A tyrosine on one of the target's strands stood out at this site, offering its backbone for hydrogen bonds and its ring for packing. The target was a DUF2958 domain-containing protein from Undibacterium sp. KW1, and the design was an 82-residue helical minibinder. All structures were modelled and all effects on binding were predicted from them, with nothing measured.

Target sequence: MQQQNKLIEAVAARLKDYPLYSQEDSAGNPMIAARLFNAAGSGTWYLSEFDGERIAFGYVTGLDYDEWGYVDLQEMAAIQFSGWHCIEVDLHFTPCRFLDLPPST

Starting design: QSEELLEKVYERAVENFEEMGERFPSYRSALEAALEEARGIGSAREAIRAYVRSFQSRLEREGVRMDRKAKLLVANLEQQVQ

In silico complex, binder last:
């Protein structure tokens, strides 16, 4: 419960200026204000918009294929590995345009 | 792309499009048509192609313009079936 709230609170803080549908005019190159990652496995979520409560929009990479899509942060915050919440916000990520994202590592 | 991967792509795409339809009821008729057109197609590649073509064709007929996110969701599928 508290761990789930901390993920959503951190994303809401980073995306406060980017509510859902706020970057429709970005021409495919929106600002990315948050990066989430699976500390226990694969996957990276680059978030461009968030409704402040549950649904974000972003670019997902590091899984079976890369895609833009809706991301349910309530479901992500509930993901656990061995009893630990494994989806984390990258605290060192500096907001940048999508096309300026660094190479995956 | 392998048939197994394309099946995952299709399943995820339907979820994304349904989330979009929850927020924009104007897309719902096209989403229903796309699901119906893709139903029963045994090839994931052809199911995806049918879904995308039916979705776009219905929106065009109804005069509904795609926003940027809808265009991105369509582009996800087009990239995978090339």
């Amino acid at each position: 419960m508290q761990q789930q709230n901390k993920l959503i609170e951190a994303v809401a803080a980073r995306l406060k200026d980017y509510p859902l549908y706020s970057q429709e005019d970005s021409a495919g190159n929106p600002m990315i204000a948050a990066r989430l990652f699976n500390a226990a496995g694969s996957g990276t979520w680059y978030l461009s918009e968030f409704d402040g409560e549950r649904i974000a929009f972003g670019y997902v990479t590091g899984l079976d294929y890369d895609e833009w899509g809706y991301v349910d942060l309530q479901e992500m915050a509930a993901i656990q590995f061995s009893g630990w919440h494994c989806i984390e916000v990258d605290l060192h990520f500096t907001p940048c345009r999508f096309l300026d994202l660094p190479p995956s590592t | 792309q392998s048939e197994e991967l394309l099946e995952k792509v299709y399943e995820r795409a339907v979820e994304n499009f349904e989330e979009m339809g929850e927020r924009f009821p104007s897309y719902r008729s096209a989403l229903e048509a796309a699901l119906e057109e893709a139903r029963g197609i045994g090839s994931a590649r052809e199911a995806i192609r049918a879904y995308v073509r039916s979705f776009q064709s219905r929106l065009e007929r109804e005069g509904v313009r795609m926003d940027r996110k809808a265009k991105l969701l369509v582009a996800n599928l087009e990239q995978q079936v090339q």

That tyrosine was Y70. In binder helix 1, R12 and N16 hydrogen-bonded to its backbone and E19 lay against it, while K8, R12 and R23 formed salt bridges with target D64, E67 and D51, respectively. In helix 4, K69 sat among target Y21, F57 and Y70 and paired with target E24 and E49. Further along, L72 covered target F57 and W68, and N76 bonded to the W68 backbone. This design was the first baseline, the best design so far on which mutations were tried.

## Trial 1: Three aspartates

R12D, N16D, E19D and F24V were predicted to weaken binding greatly, and the variant could not be placed reliably. Aspartate's side chain cannot donate the hydrogen bonds that R12 and N16 had made to target Y70, and D12 would probably repel target E67. Valine also removed a ring that had met target Y21.

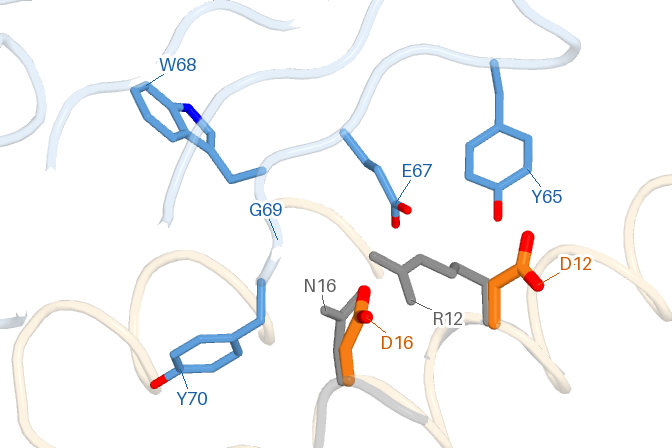
R12D and N16D overlaid on the baseline pose near target E67 and Y70, with old side chains gray, new ones orange and target residues blue. Here and below, any dashes link polar atoms that lie close in one sampled model; the discussion ignores those that don't recur across predictions.

## Trial 2: Redistributed charge

E19I, R23E and L72Q brought a large predicted loss, with no dependable pose. Glutamate at 23 would put a like charge beside its former partner, target D51, while glutamine at 72 brought a polar amide to target F57 and W68. Their effects could not be separated.

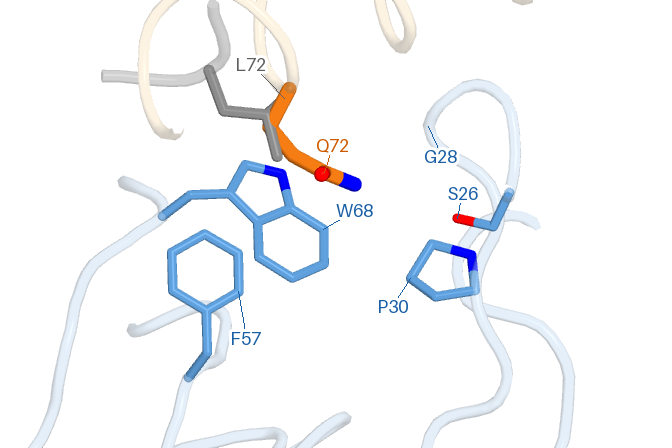
L72Q beside target G28, F57 and W68.

## Trial 3: Two helices and a loop

With M20L, S43D and L72Q, the design was far inferior by the score. M20 had only grazed target Y70, and S43 had no lasting contact, so L72 was the only substantial contact altered. Its replacement was a suspect, but the uncertain pose allowed no firm explanation.

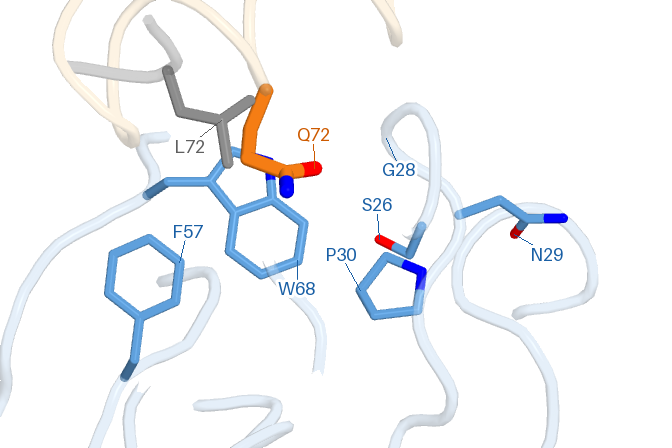
L72Q with target N29, P30, F57 and W68.

## Trial 4: Amides in helix 4

M20L, L72Q and Q80N were expected to hurt badly. Besides altering the leucine contact with target F57 and W68, they shortened a side chain that had scarcely reached target Y65 and D66. No trustworthy pose emerged, and L72Q, never tried alone, could not be singled out.

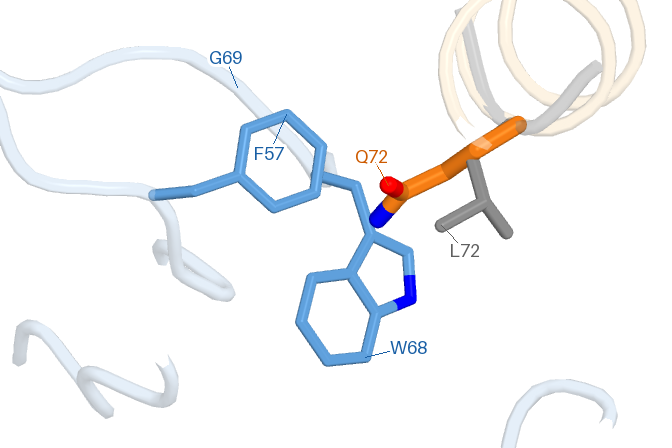
L72Q overlaid on the baseline pose near target F57, W68 and G69.

## Trial 5: Hydrophobic swaps and an acid

L5V, V9L, R23F and L73E were predicted to be highly damaging, leaving the placement unresolved. The first two reshaped the contact with target Y65, and phenylalanine could not keep R23's salt bridge to target D51. L73E introduced a charge near target F57 and W68, where shedding its water might have been costly.

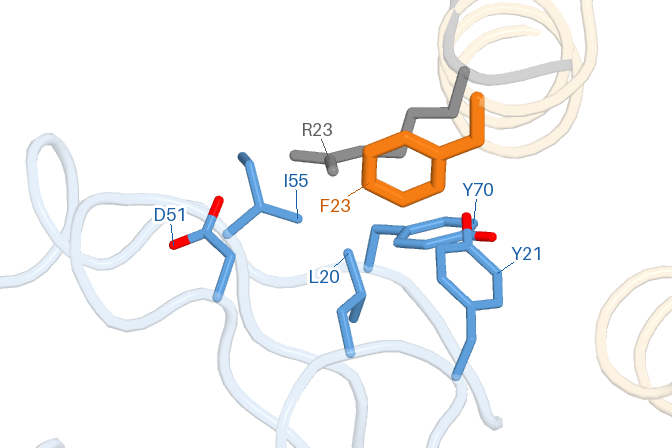
R23F overlaid on the baseline pose near target L20, Y21 and D51.

## Trial 6: Hydrogen-bonding positions

The predicted loss from R12G, E19Q, R68L and N76H was large, and the binder adopted a different pose. G12 and Q19 made no consistent contact, residue 68 left target E24 for M76 and I79, and H76 bonded to the backbone of target A40. Losing the bonds from R12 and N76 may have released the binder from its original strand.

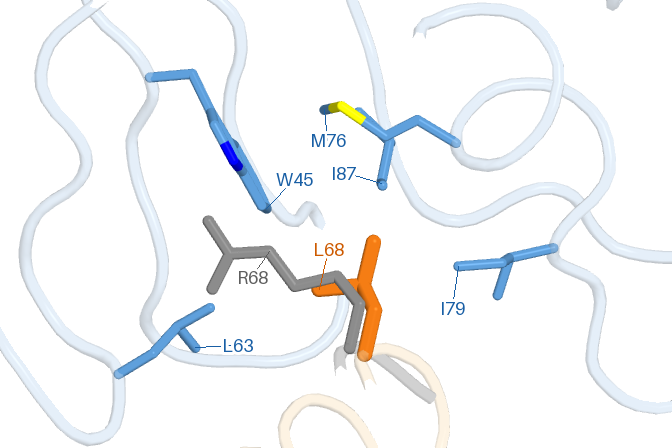
R68L near target M76 and I79, with the old binder laid onto the variant's pose.

## Trial 7: Four charged positions

R12H, R23Q, D67P and K69L proved far inferior by the score and gave no credible pose. K69 had suited its surroundings, with a hydrocarbon stem for the aromatic rings and a charged tip for target E24 and E49. Leucine offered only hydrocarbon, and the salt bridges from R12 and R23 were probably lost too.

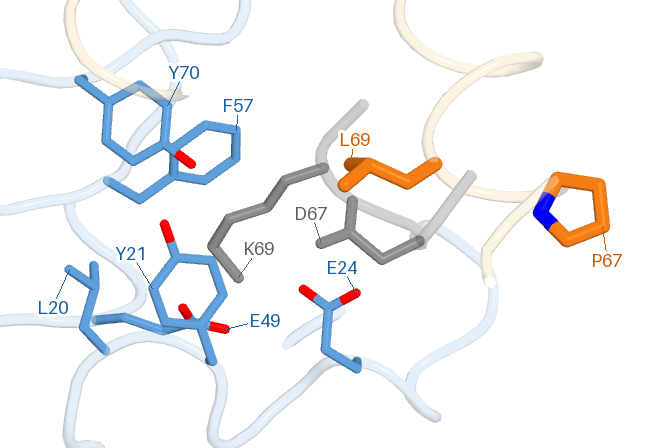
K69L and D67P overlaid on the baseline pose near target Y21, E24 and E49.

## Trial 8: Aromatic rings

L5F, R23F, F24I and L72Y were predicted to weaken binding sharply. Rigid rings replaced more adaptable side chains against target Y65, Y21 and W68, while binder position 24 gave up its ring. Crowding was plausible, though the model was too uncertain to show it.

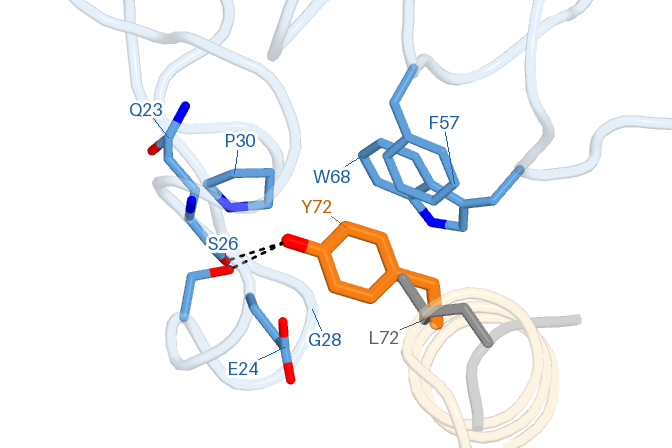
L72Y beside target P30, F57 and W68.

## Trial 9: Similar chemistry

E19D, K69R and L72V produced a large predicted loss, and no settled pose. The shorter residues at 19 and 72 may have fallen short of target Y70 and W68, and arginine's broad tip may not have fitted lysine's place. Preserving charge and polarity was not enough.

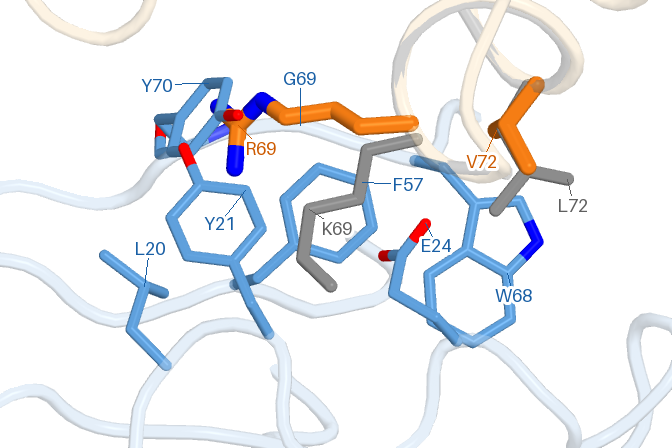
K69R and L72V overlaid on the baseline pose near target E24, F57 and W68.

## Trial 10: Branched side chains

L5V, E19I and M20L were predicted to strengthen binding, and all three entered the new baseline. V5 kept contact with target D64 but not Y65, I19 stayed on target Y70 but left I55, and binder L20 brushed target Y21 and Y70. N16 gained packing against Y70, while R23 lost its contact with target L20 and its salt bridge to D51.

Replacing an acid with a hydrophobic group beside the tyrosine may have helped on this acidic surface, although no mutation was isolated. The D51 bridge appeared dispensable here.

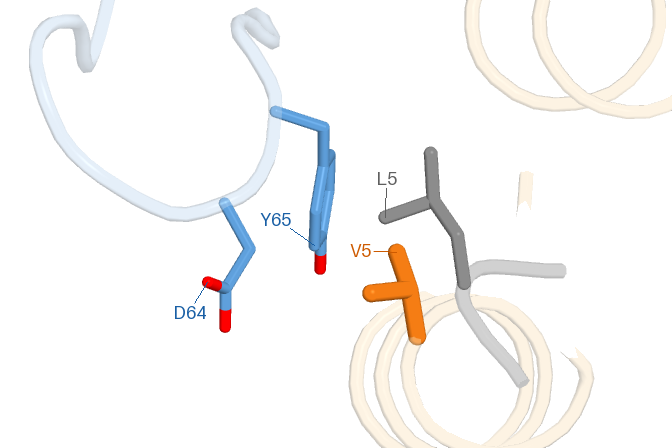
L5V beside target D64 and Y65.

## Trial 11: Basic residues and a ring

R12K, L20A, L73F and Q80R were predicted to be tolerated, roughly matching the baseline, which stayed in place. K12 kept the bond to target Y70 but lost the E67 salt bridge. F73 reached target F57, G69 and Y70, and R80 added a bond to the target D66 backbone. These gains may have offset the losses, which included R68's bond to target E24 and L72's contact with F57.

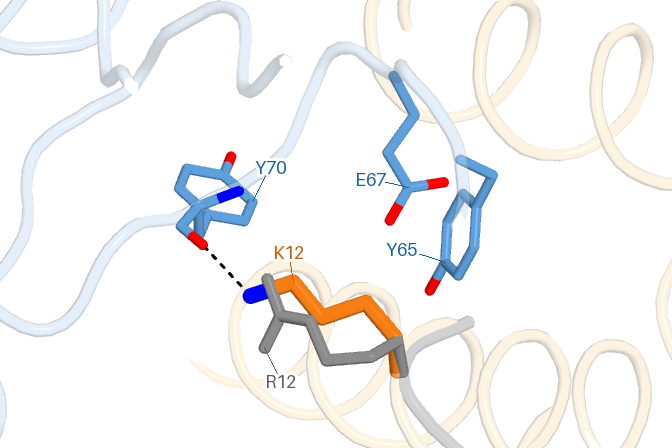
R12K with target Y65, E67 and Y70.

## Trial 12: Along helix 4

R68Q, L72K and N76H were expected to hurt. Q68 retained the contacts with target E24, and K72 still lay on target F57 and W68. H76 rested against target Y65 and E67 but lacked asparagine's bond to the W68 backbone. That missing bond, or the new charge at 72, could have accounted for the loss.

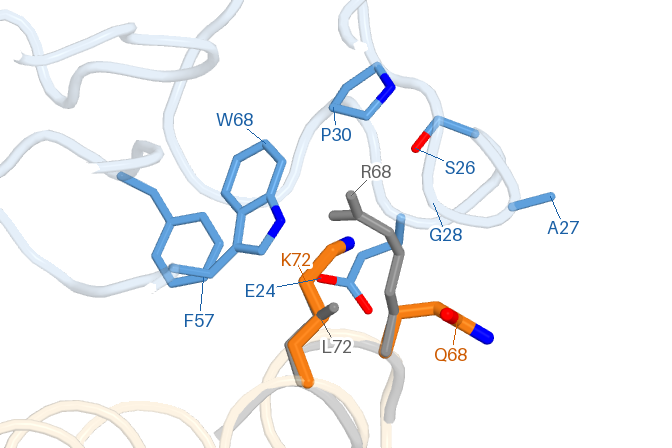
R68Q and L72K near target E24, F57 and W68.

## Trial 13: Valine, tyrosine and glutamate

L20V, R68Y and L73E were predicted to be severely damaging, and the interface could not be modelled with confidence. R68 had bonded to target E24 through its backbone, which tyrosine could in principle also do. As in trial 5, an acid at 73 may have been ill suited to the aromatic surface around target W68.

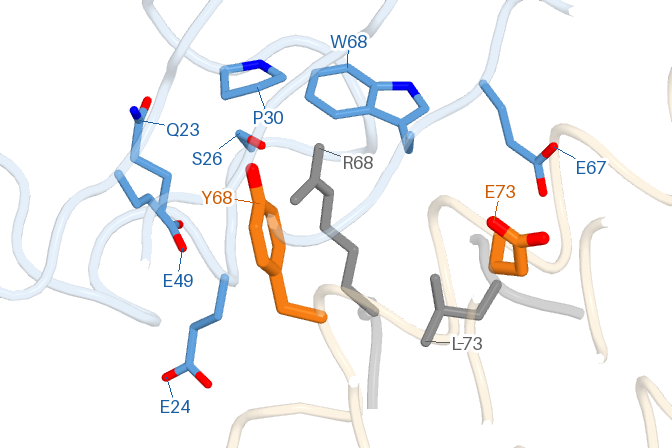
R68Y and L73E with target E24, E49, E67 and W68.

## Trial 14: Glutamates and a proline

A large predicted loss followed N16E, D67E and N76P, with no reliable placement. The asparagines had bonded to the backbones of target Y70 and W68, and neither replacement side chain could donate such a bond. Proline may also have distorted helix 4, while binder position 67 remained negative near target E24.

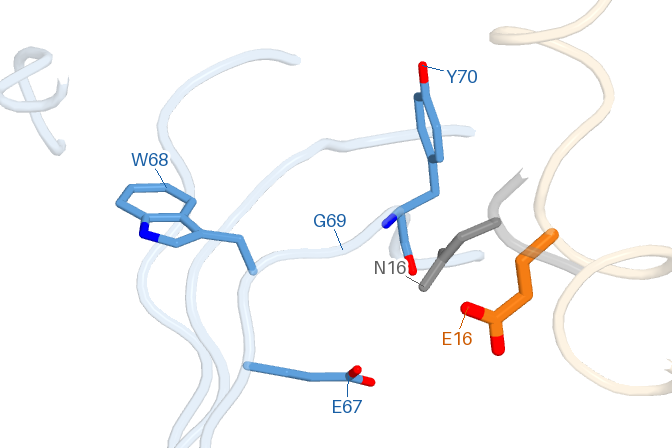
N16E overlaid on the baseline pose near target E67, G69 and Y70.

## Trial 15: Charges in helix 1

R12E, L20E, R23K and L72Y left the design far inferior by the score and its pose in doubt. Reversing the charge at 12 probably turned attraction to target E67 into repulsion, echoing trial 1. Position 20 added another acid near target Y70, and tyrosine again enlarged position 72.

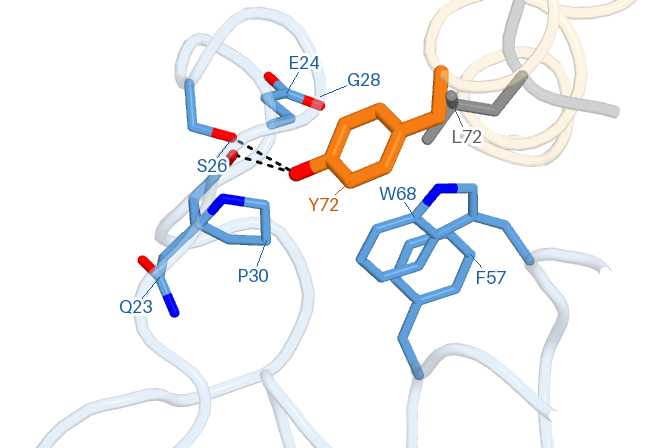
L72Y near target G28, P30, F57 and W68.

## Trial 16: Loop and helix 4

D67K, L73M and N76S were expected to hurt considerably. Lysine might have relieved repulsion from target E24, but no convincing pose was available to show this. Serine may have been too short to keep N76's bond to the target W68 backbone, though the cause remained open.

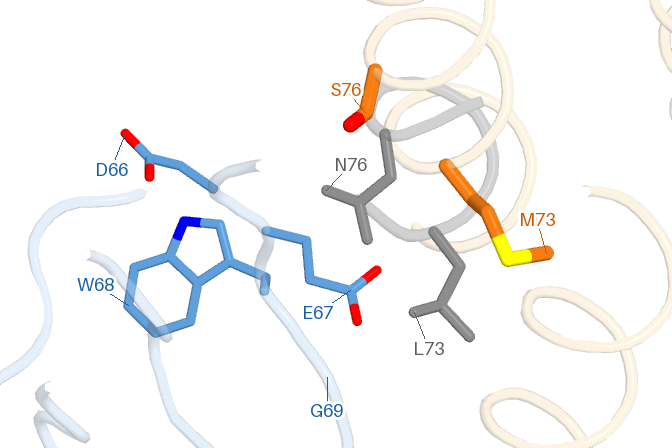
N76S and L73M overlaid on the baseline pose near target D66, E67 and W68.

## Trial 17: Glycine, methionine and amides

R68G, L72Q, L73M and Q80N gave a predicted gain and were carried forward. G68 kept the backbone bond to target E24 without a side chain. Q72 held on to target W68 and exchanged F57 for G28, while M73 reached F57. N80 traded packing on target Y65 for a bond to the D66 backbone. In helix 1, V5 regained target Y65, and R12 added packing and N16 a hydrogen bond with target E67.

L72Q had appeared in three large predicted losses, once alongside Q80N. Methionine's coverage of F57 may have made it acceptable here, although glycine or the mutations from trial 10 could also have mattered.

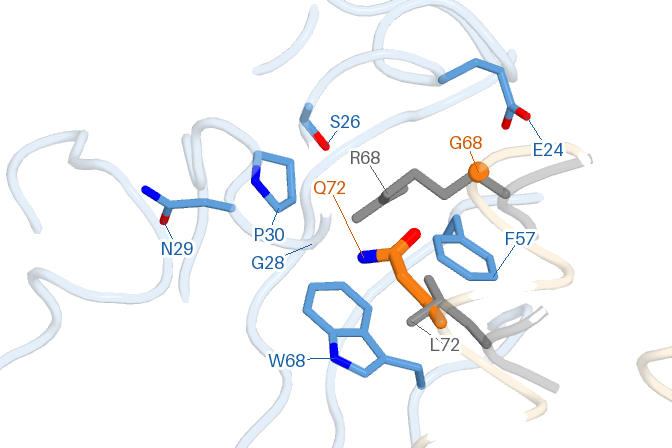
R68G and L72Q beside target E24, G28, F57 and W68.

## What the predictions favored

The trial 17 design was the best overall, far superior to the start by the score and with a confidently modelled interface. It carried L5V, E19I, M20L, R68G, L72Q, L73M and Q80N.

Final design: QSEEVLEKVYERAVENFEILGERFPSYRSALEAALEEARGIGSAREAIRAYVRSFQSRLEREGVRMDGKAKQMVANLEQNVQ

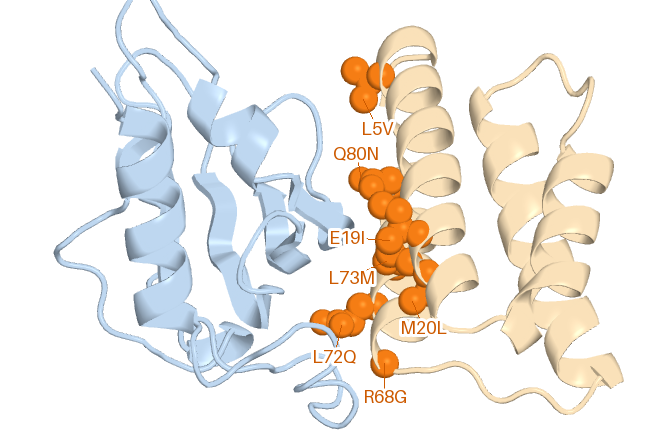
The final complex, with the target pale blue, the binder pale orange and side chains that differ from the start as orange spheres.

The predictions favored a binder that lined the target backbone from D66 to Y70 with hydrogen-bonding side chains: arginine at 12 and asparagines at 16, 76 and 80. Positive charges met the target's acids, K8 at D64, R12 at E67, and K69 at E24 and E49, with that last lysine also fitting among the aromatic rings.

Moderately sized hydrophobic residues suited the rings themselves: valines at 5 and 9 for target Y65, isoleucine at 19 for Y70, and methionine at 73 for F57. Binder R23 and F24 covered target Y21. Glycine sufficed at 68, and glutamine served at 72 in the company of M73.

The predictions disfavored designs with acids at binder positions 12, 16 or 73, aromatic rings at 23 or 72, or replacements for K69 or N76. Because every mutation came in a group, these preferences were inferences from combinations, and the same mutation could appear in both a predicted loss and a predicted gain.